Mutations in a minibinder modelled against a Pasteurellaceae plasmid stabilization protein

The starting design was a 94-residue minibinder that laid its β-strands against a largely helical face of the target, a plasmid stabilization system protein from Pasteurellaceae. All structures and binding outcomes described here were computed, and none was measured.

Target sequence: MVPEMPPKKYVVSPQAHTNLENIFLNVAFYTCSYQSSEKLFDELFGTFELLALFPTMGIKGNLNGTREFYKRGYRIVYEVQDEYVIILAVLHCKQNIHKE

Starting binder sequence: MEPLTPEEAAELLRDRFNPRELRNPRGNVAFHLNDAERERNGQRISIQVFLDPEGRARVFFFAREGPYYRYLPELRFTVPFAELERAVEETLRR

The predicted pose of the binder on its target:
């Protein structure tokens, strides 16, 4: 897929940063592998780069002005602005901010 | 190498890094090092450290952009925890 717009950058909010830290710790515990957590980080951050390239790739979120993309059982909530995509939250799918 | 407890890790970090802890319910721990006072090439840096069961520090670096973070994967490293301070200082100088 070729981007239709100049590439944006992404940034991670304080909430999403904390979400990712908790995800790292939980995956390391359940898999007994910190390397598995590092691989998941690489995949999630790679997805953030992809969302910066293709900001409309996710679906519209429950909150006005947000979008959502699902990766490996995680819900990535983000917002698209002129120069960047803000990653607002990263939640496990069973950890629901708002039920549909 | 002898297991390092989260309490021992926190003590090693206290004087140099003023860490803030995040711990999951199962006792796994991450340390946020004082990122407001760390810079690299004029850019504010946040440092996130995970203590693994083998006593190693798994270290991630983020550029601060206002209240936001941007991951710097090229700076990531893993070292024995005793080497953490030196490795961080070397990384910030690169």
């Amino acid at each position: 897929m070729v981007p239709e717009m100049p590439p944006k950058k992404y940034v991670v909010s304080p909430q999403a940063h904390t979400n990712l830290e908790n995800i790292f710790l939980n995956v390391a515990f359940y898999t007994c592998s910190y390397q598995s957590s590092e691989k998941l980080f690489d995949e999630l951050f790679g997805t953030f780069e992809l969302l910066a390239l293709f900001p409309t790739m996710g679906i519209k979120g429950n909150l006005n002005g947000t979008r959502e993309f699902y990766k490996r059982g995680y819900r990535i909530v983000y917002e698209v602005q002129d120069e960047y995509v803000i990653i607002l939250a990263v939640l496990h799918c069973k950890q629901n901010i708002h039920k549909e | 190498m002898e297991p390092l407890t989260p309490e021992e890790a926190a003590e090693l970090l206290r004087d140099r890094f003023n860490p803030r802890e995040l711990r999951n319910p199962r006792g796994n721990v991450a340390f946020h090092l004082n990122d407001a006072e760390r810079e690299r090439n004029g850019q504010r840096i946040s440092i996130q450290v995970f203590l693994d069961p083998e006593g190693r520090a798994r270290v991630f670096f983020f550029a601060r952009e206002g209240p936001y973070y941007r991951y710097l994967p090229e700076l990531r490293f893993t070292v024995p925890f005793a080497e953490l301070e030196r490795a961080v200082e070397e990384t910030l100088r690169r």

At the centre of the interface, binder F50, F60 and F62 covered a surface formed by target H17, E21, F24, L25, Y34, E38, F41 and F45. On one side, the binder's first two strands and their connecting loop met target E21, L25, F29, Y30 and Y34. On the other, binder Y68 and Y69 lay along target V11 to P14, and Y71 rested on target F45. Binder R58 and R76 formed salt bridges with target E38 and D42, respectively. Each mutant was made in the binder, starting from the best design so far (the running best), and was compared with it.

Mutant 1 carried N28H, and its predicted binding roughly paralleled the running best. In the binder's second strand, asparagine had touched target L25 and hydrogen-bonded to target Y34. Histidine leaned on target F29 instead, while binder F50 lost contact with target Y34. The new ring contact may have offset these losses, and the mutation was not kept.

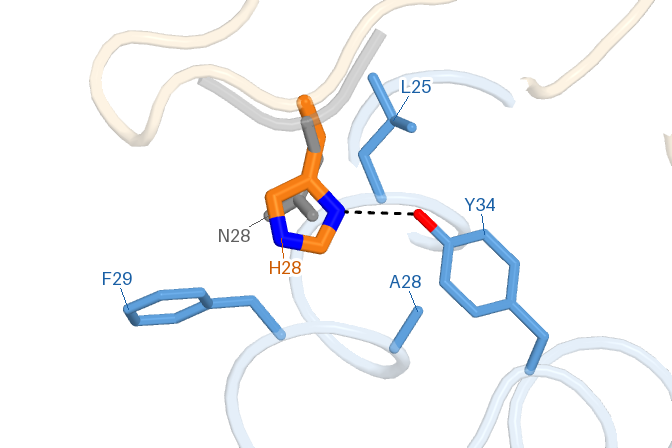
N28H near target L25, A28, F29 and Y34, with the old side chain gray, the new one orange and target residues blue, as in all close-ups. Dashes in these pictures mark polar contacts in a single prediction; the description keeps to bonds found in a majority of the models.

Given A30G, in mutant 2, the model expected essentially unaltered binding. The alanine methyl group on the second strand had rested against target L25, which glycine only grazed. That small hydrophobic contact apparently contributed little, and alanine was retained.

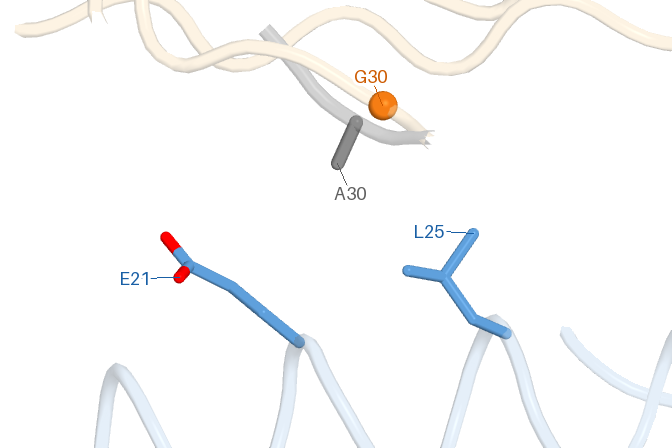
A30G with target E21 and L25.

For mutant 3, N28Q with F62E, predicted affinity was compromised. Glutamine gave up the asparagine's contacts with target L25 and Y34 and scarcely reached target F29. On the fourth strand, glutamate hydrogen-bonded to target H17 but no longer covered target F45 as phenylalanine had. Placing a charge beside an aromatic surface may have been costly, although the two mutations were not separated. Both were dropped.

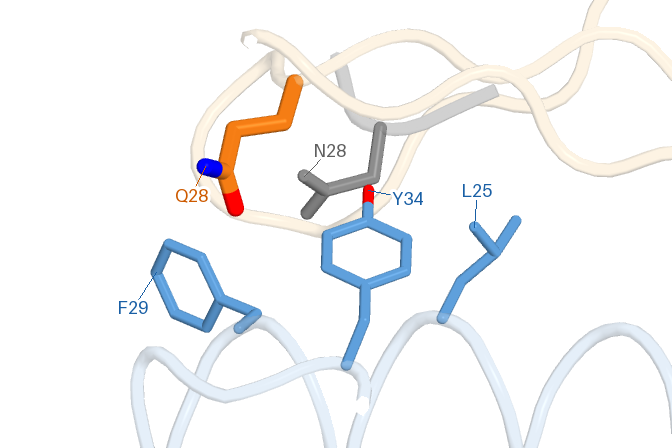
N28Q with target L25, F29 and Y34.

Mutant 4 examined L22V and F50K, which together diminished modelled binding. Valine preserved the first strand's contact with target E21. Lysine, in the middle of the third strand, still reached target F24 and Y34 but lost E21, L25 and F41, and binder F62 came away from target F45. A flexible, charged chain is plausibly a poor substitute for a ring in so hydrophobic a site. The pair was discarded.

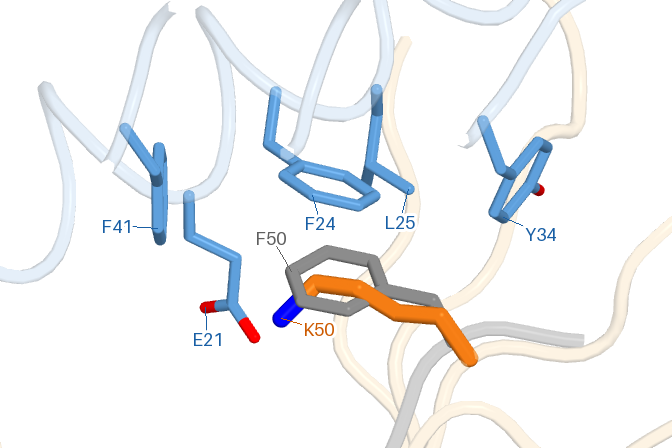
F50K with target E21, F24, L25, Y34 and F41.

Swapping in L51Q and Y68L left mutant 5 a far weaker predicted binder. Binder L51 had made a backbone hydrogen bond to target Y34, and binder Y68, on the fifth strand, had spread over target V11, V12, S13 and I86. The model could not place the mutant reliably, so its contacts offered no explanation and neither mutation could be singled out. Neither was kept.

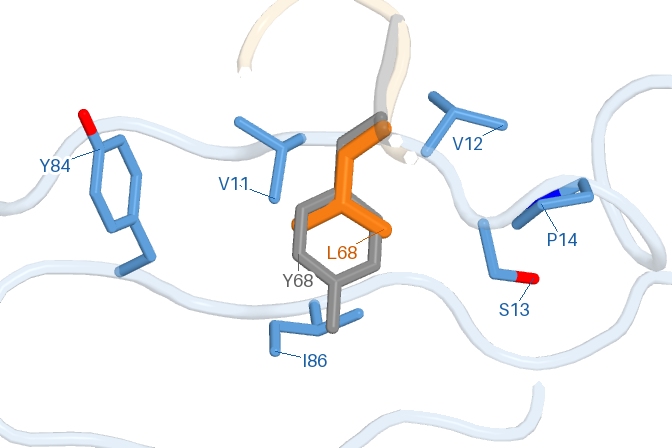
Y68L with target V11, V12, S13, P14, Y84 and I86.

Mutant 6, with F60P and E65Q, underperformed the running best in predicted binding. Binder F60 had lain against target F24, E38 and F41, whereas proline made no lasting contact. Proline also lacks the backbone NH used in strand pairing and may have disturbed the fourth strand. Further along that strand, glutamine gained a hydrogen bond to target Y84, where glutamate had only brushed target V11. The pair was nonetheless rejected.

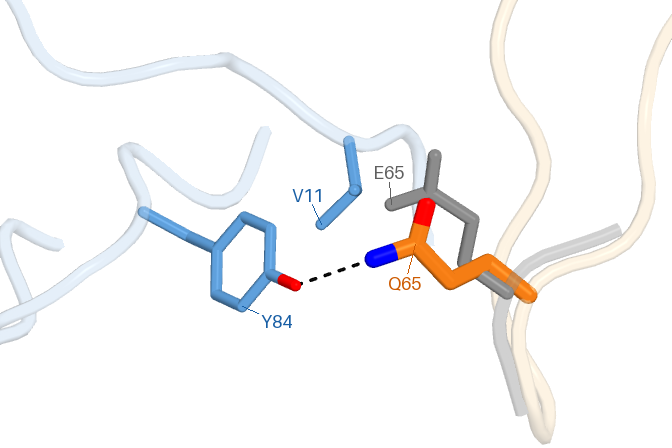
E65Q with target V11 and Y84.

Given R58G and E65Y, in mutant 7, the model expected diminished binding. Glycine removed the fourth strand's salt bridge to target E38 and most of its contact with target Y34. Tyrosine reached target M5 and P6, and binder R70 gained a hydrogen bond to the backbone of target Y10 but approached the like-charged target K9. The lost bridge and this repulsion may both have mattered, and the running best stood.

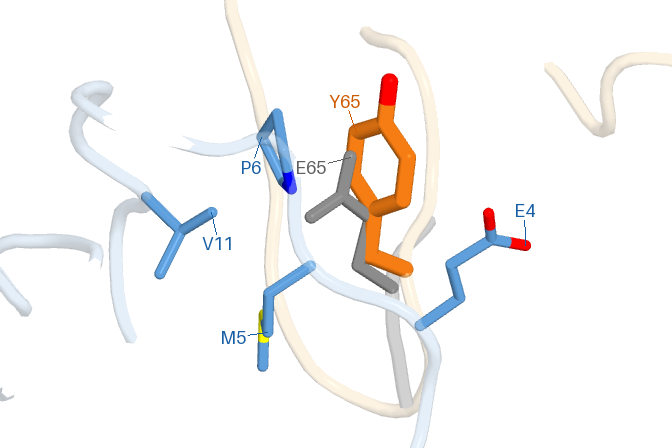
E65Y with target E4, M5, P6 and V11.

Predicted affinity for mutant 8, R26D with E65G, was compromised. From the loop after the first strand, arginine had lain against target F29 and hydrogen-bonded to target Y30. Neither aspartate nor the new glycine engaged the target consistently. Aspartate is short and negative, and probably ill suited to reaching across aromatic rings, though its effect was not isolated. Both mutations were set aside.

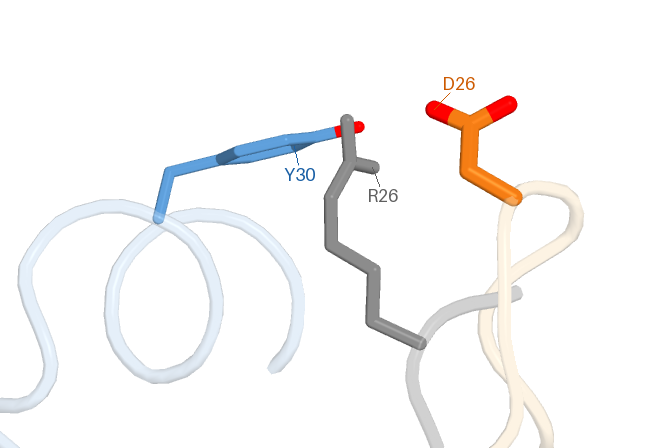
R26D with target Y30, the old binder superimposed on the new pose.

In mutant 9, P67F and Y71A left modelled binding about the same. Phenylalanine, like the loop proline before it, only skimmed target P14. Alanine on the fifth strand kept the tyrosine's contact with target F45 and added target Y10. The binder also settled differently, gaining a hydrogen bond from its S46 to target H17 while its F50 and D52 left target Y34. Gains and losses may have cancelled, and the pair was not adopted.

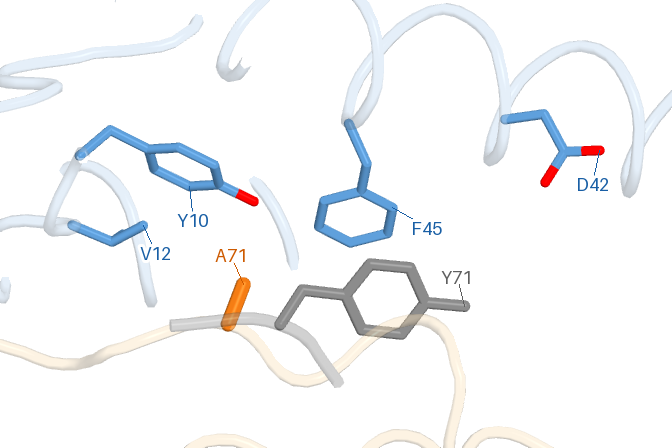
Y71A with target Y10, V12, D42 and F45.

Swapping in N24L and Y71S made mutant 10 a much weaker binder in the model. Binder N24, on the first strand, had touched target L25 and hydrogen-bonded to its backbone. Leucine cannot make that side-chain bond and was only marginally near target Y34. Serine kept contact with target F45 and hydrogen-bonded to target Y10. The missing asparagine bond was a possible cause, but N24L was never tested alone. Both were discarded.

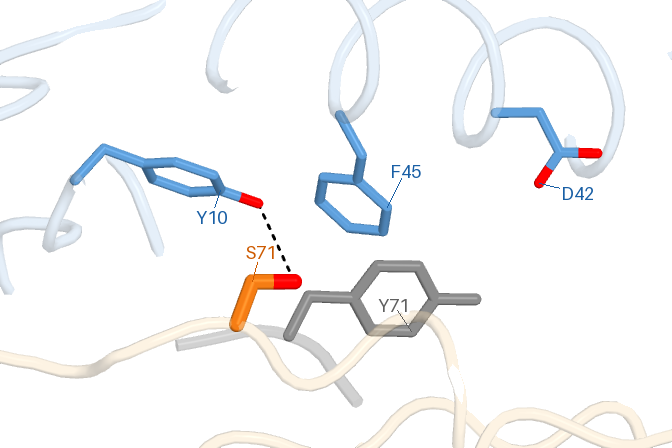
Y71S with target Y10, D42 and F45.

Mutant 11 carried Y71M alone and was predicted to underperform the running best. Methionine touched target F45 just as tyrosine had, so the contacts did not explain the loss. Nor did a ring seem essential, since alanine had been tolerated alongside P67F. Tyrosine stayed.

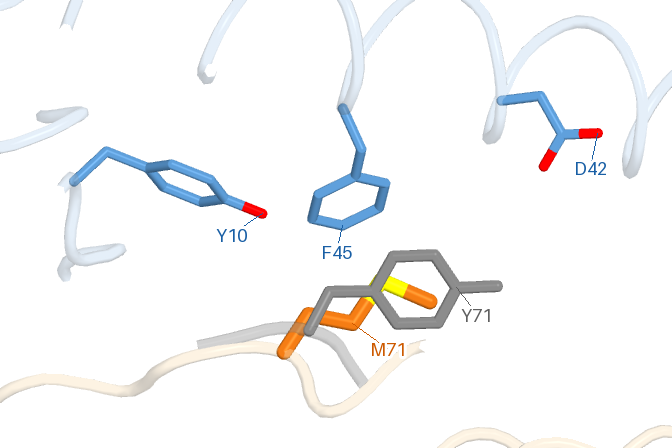
Y71M with target Y10, D42 and F45.

Given L22W and Y69K, in mutant 12, the model expected weaker binding. Tryptophan, despite its size, reached only target E21, as leucine had. Lysine preserved the fifth strand's backbone hydrogen bond to target V12 and its contact with target H17, but lost target P14. Binder P67 and Y68 met that proline instead, perhaps an imperfect replacement for the original ring contact. The pair was not carried forward.

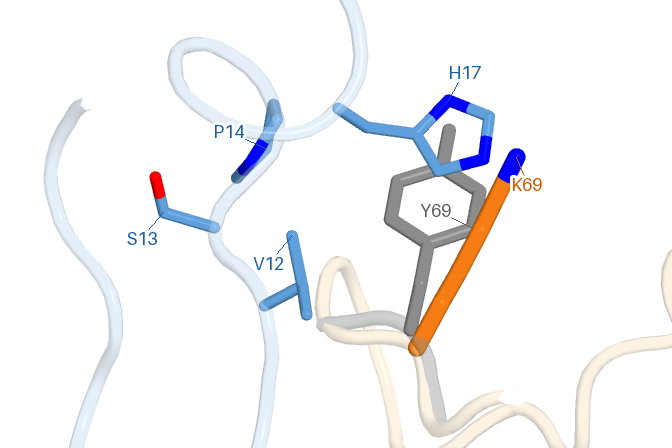
Y69K with target V12, S13, P14 and H17.

For mutant 13, L22K with V29A, predicted affinity was improved. Lysine kept the leucine's contact with target E21, extended to target L25 and hydrogen-bonded to target N22. A long chain with a positive tip plausibly suits this junction of acidic, polar and hydrophobic residues. Alanine on the second strand, like valine, hardly met target L25. The mutations could not be credited separately, and together they became the running best.

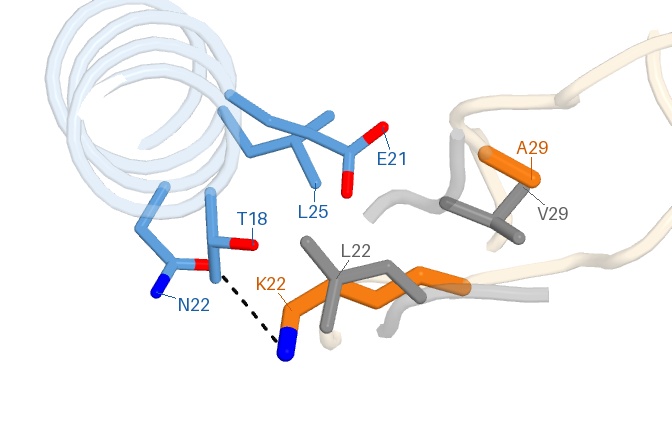
L22K and V29A with target T18, E21, N22 and L25.

Mutant 14 examined Q48L and F50L, and computed binding was diminished by them. On the third strand, L48 lost the glutamine's hydrogen bond to target E21, while L50 retained target F24 and Y34 but not E21, L25 or F41. Binder H32 also left target E21, although binder R20 formed a salt bridge with it. As with F50K, the replacement covered less than phenylalanine, suggesting that hydrophobicity alone was insufficient. Both were rejected.

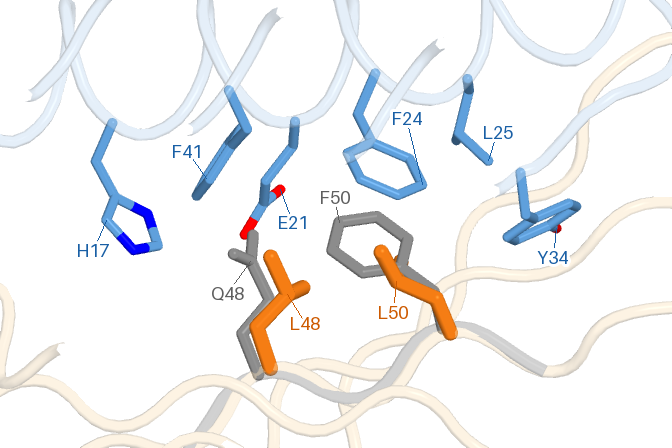
Q48L and F50L with target H17, E21, F24, L25, Y34 and F41.

Swapping in K22R and A30R left mutant 15 a weaker predicted binder. Binder K22 and A30 had both touched target E21 and L25, and K22 had bonded to target N22. Neither arginine held a stable contact, and binder R26 and H32 lost their hold on target F29 and E21, respectively. Two bulky cations on neighbouring strands may have crowded this patch. The running best was unchanged.

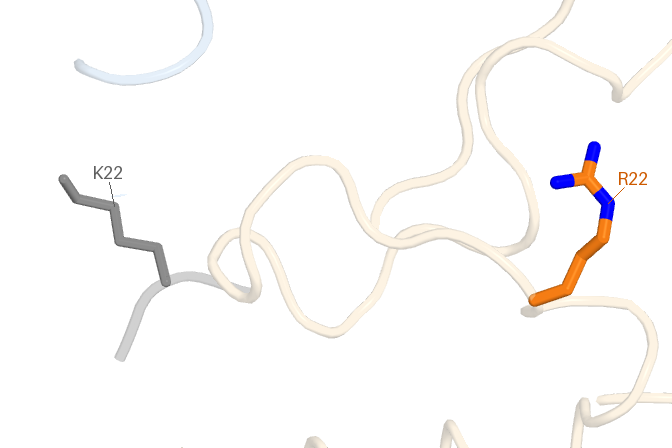
K22R, the old binder superimposed on the new pose, with no target residue near enough to draw.

Mutant 16, with R26K and L51R, was computed to bind less well than the running best. Lysine maintained the loop's contact with target F29, and R51 made a backbone hydrogen bond to target Y34, which leucine had only grazed in this background. Other hydrogen bonds appeared, but binder F50 lost target F41 and binder A30 lost target E21. These mixed changes gave no clear explanation, and the pair was dropped.

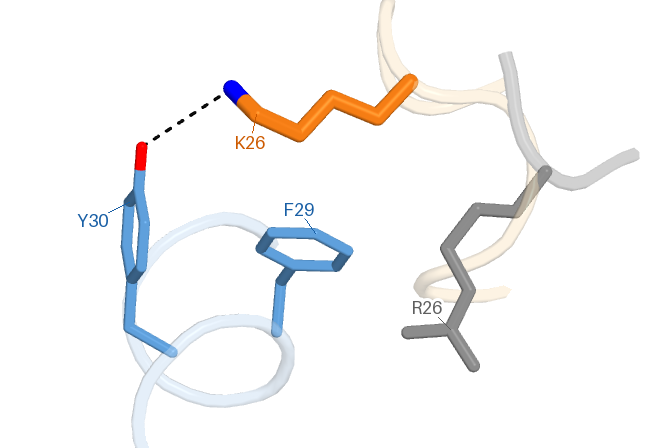
R26K with target F29 and Y30.

Given N28Y, in mutant 17, the model expected improved binding. Asparagine had touched only target Y34 in this background. Tyrosine lay against target A28, C32, S33 and Y34 and hydrogen-bonded to the backbone of C32 and S33. The backbone of binder A29 also bonded to target Y34, although binder H32 left target E21 and F50 left target L25. A long ring ending in a hydroxyl apparently reached a target loop that histidine and glutamine had not. This mutant became the running best.

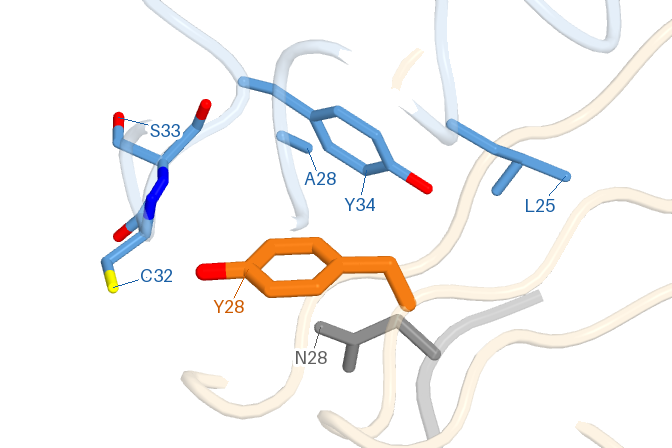
N28Y with target L25, A28, C32, S33 and Y34.

For mutant 18, A29M with R38L, predicted affinity was improved. Methionine kept the alanine's backbone hydrogen bond to target Y34, and binder loop position 38 had no persistent target contact before or after. Elsewhere, binder Q48 switched its hydrogen bonding from target E21 to H17, N24 regained target L25, and L51 lost its bond to target Y34. The benefit may have been indirect, as the mutated residues' own contacts did not explain it. Both mutations were kept.

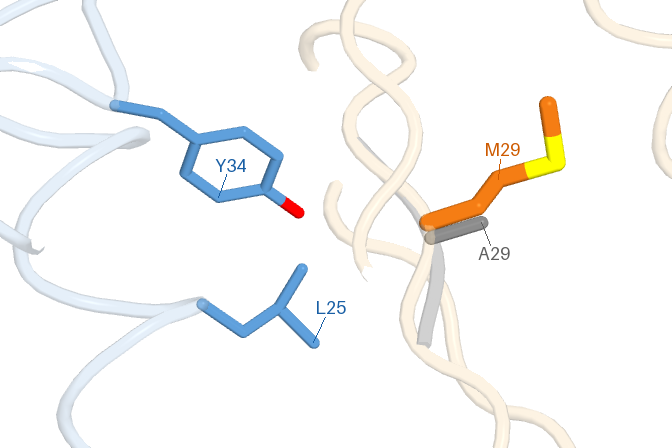
A29M with target L25 and Y34.

Mutant 18 was the best design overall, differing from the start by L22K, N28Y, V29M and R38L. Its predicted binding was far better than that of the starting design, and its interface was modelled with confidence.

Final binder sequence: MEPLTPEEAAELLRDRFNPREKRNPRGYMAFHLNDAELERNGQRISIQVFLDPEGRARVFFFAREGPYYRYLPELRFTVPFAELERAVEETLRR

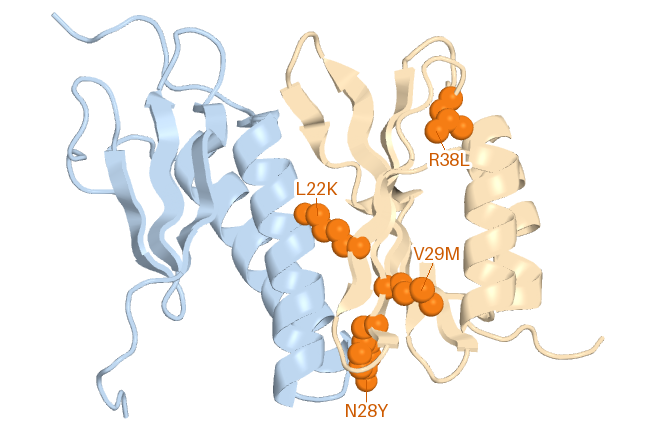
The final complex, with the target pale blue, the binder pale orange and side chains that differ from the start shown as orange spheres.

Overall, the predictions favored an aromatic centre, with binder F50, F60 and F62 covering target F24, Y34, F41 and F45, and binder Y68 and Y69 lying along target V11 to P14. The clearest single gain was tyrosine at binder position 28, which combined ring contacts with hydrogen bonds to the backbone of target C32 and S33. Around these, the favored design had positive side chains facing target acids, with K22 at E21 and R58 and R76 at E38 and D42. It also had amides as hydrogen-bond partners, N24 for the backbone of target L25 and Q48 for target H17, together with R26 against target F29 and a small residue at binder position 30.

The predictions disfavored methionine at binder position 71 and mutants that replaced the central rings or Y68 and Y69 with charged, aliphatic or proline residues. They also disfavored mutants that removed N24, R26 or R58, or placed arginines at both 22 and 30. Most of these losses came from paired mutations, so the contribution of each position remained an inference.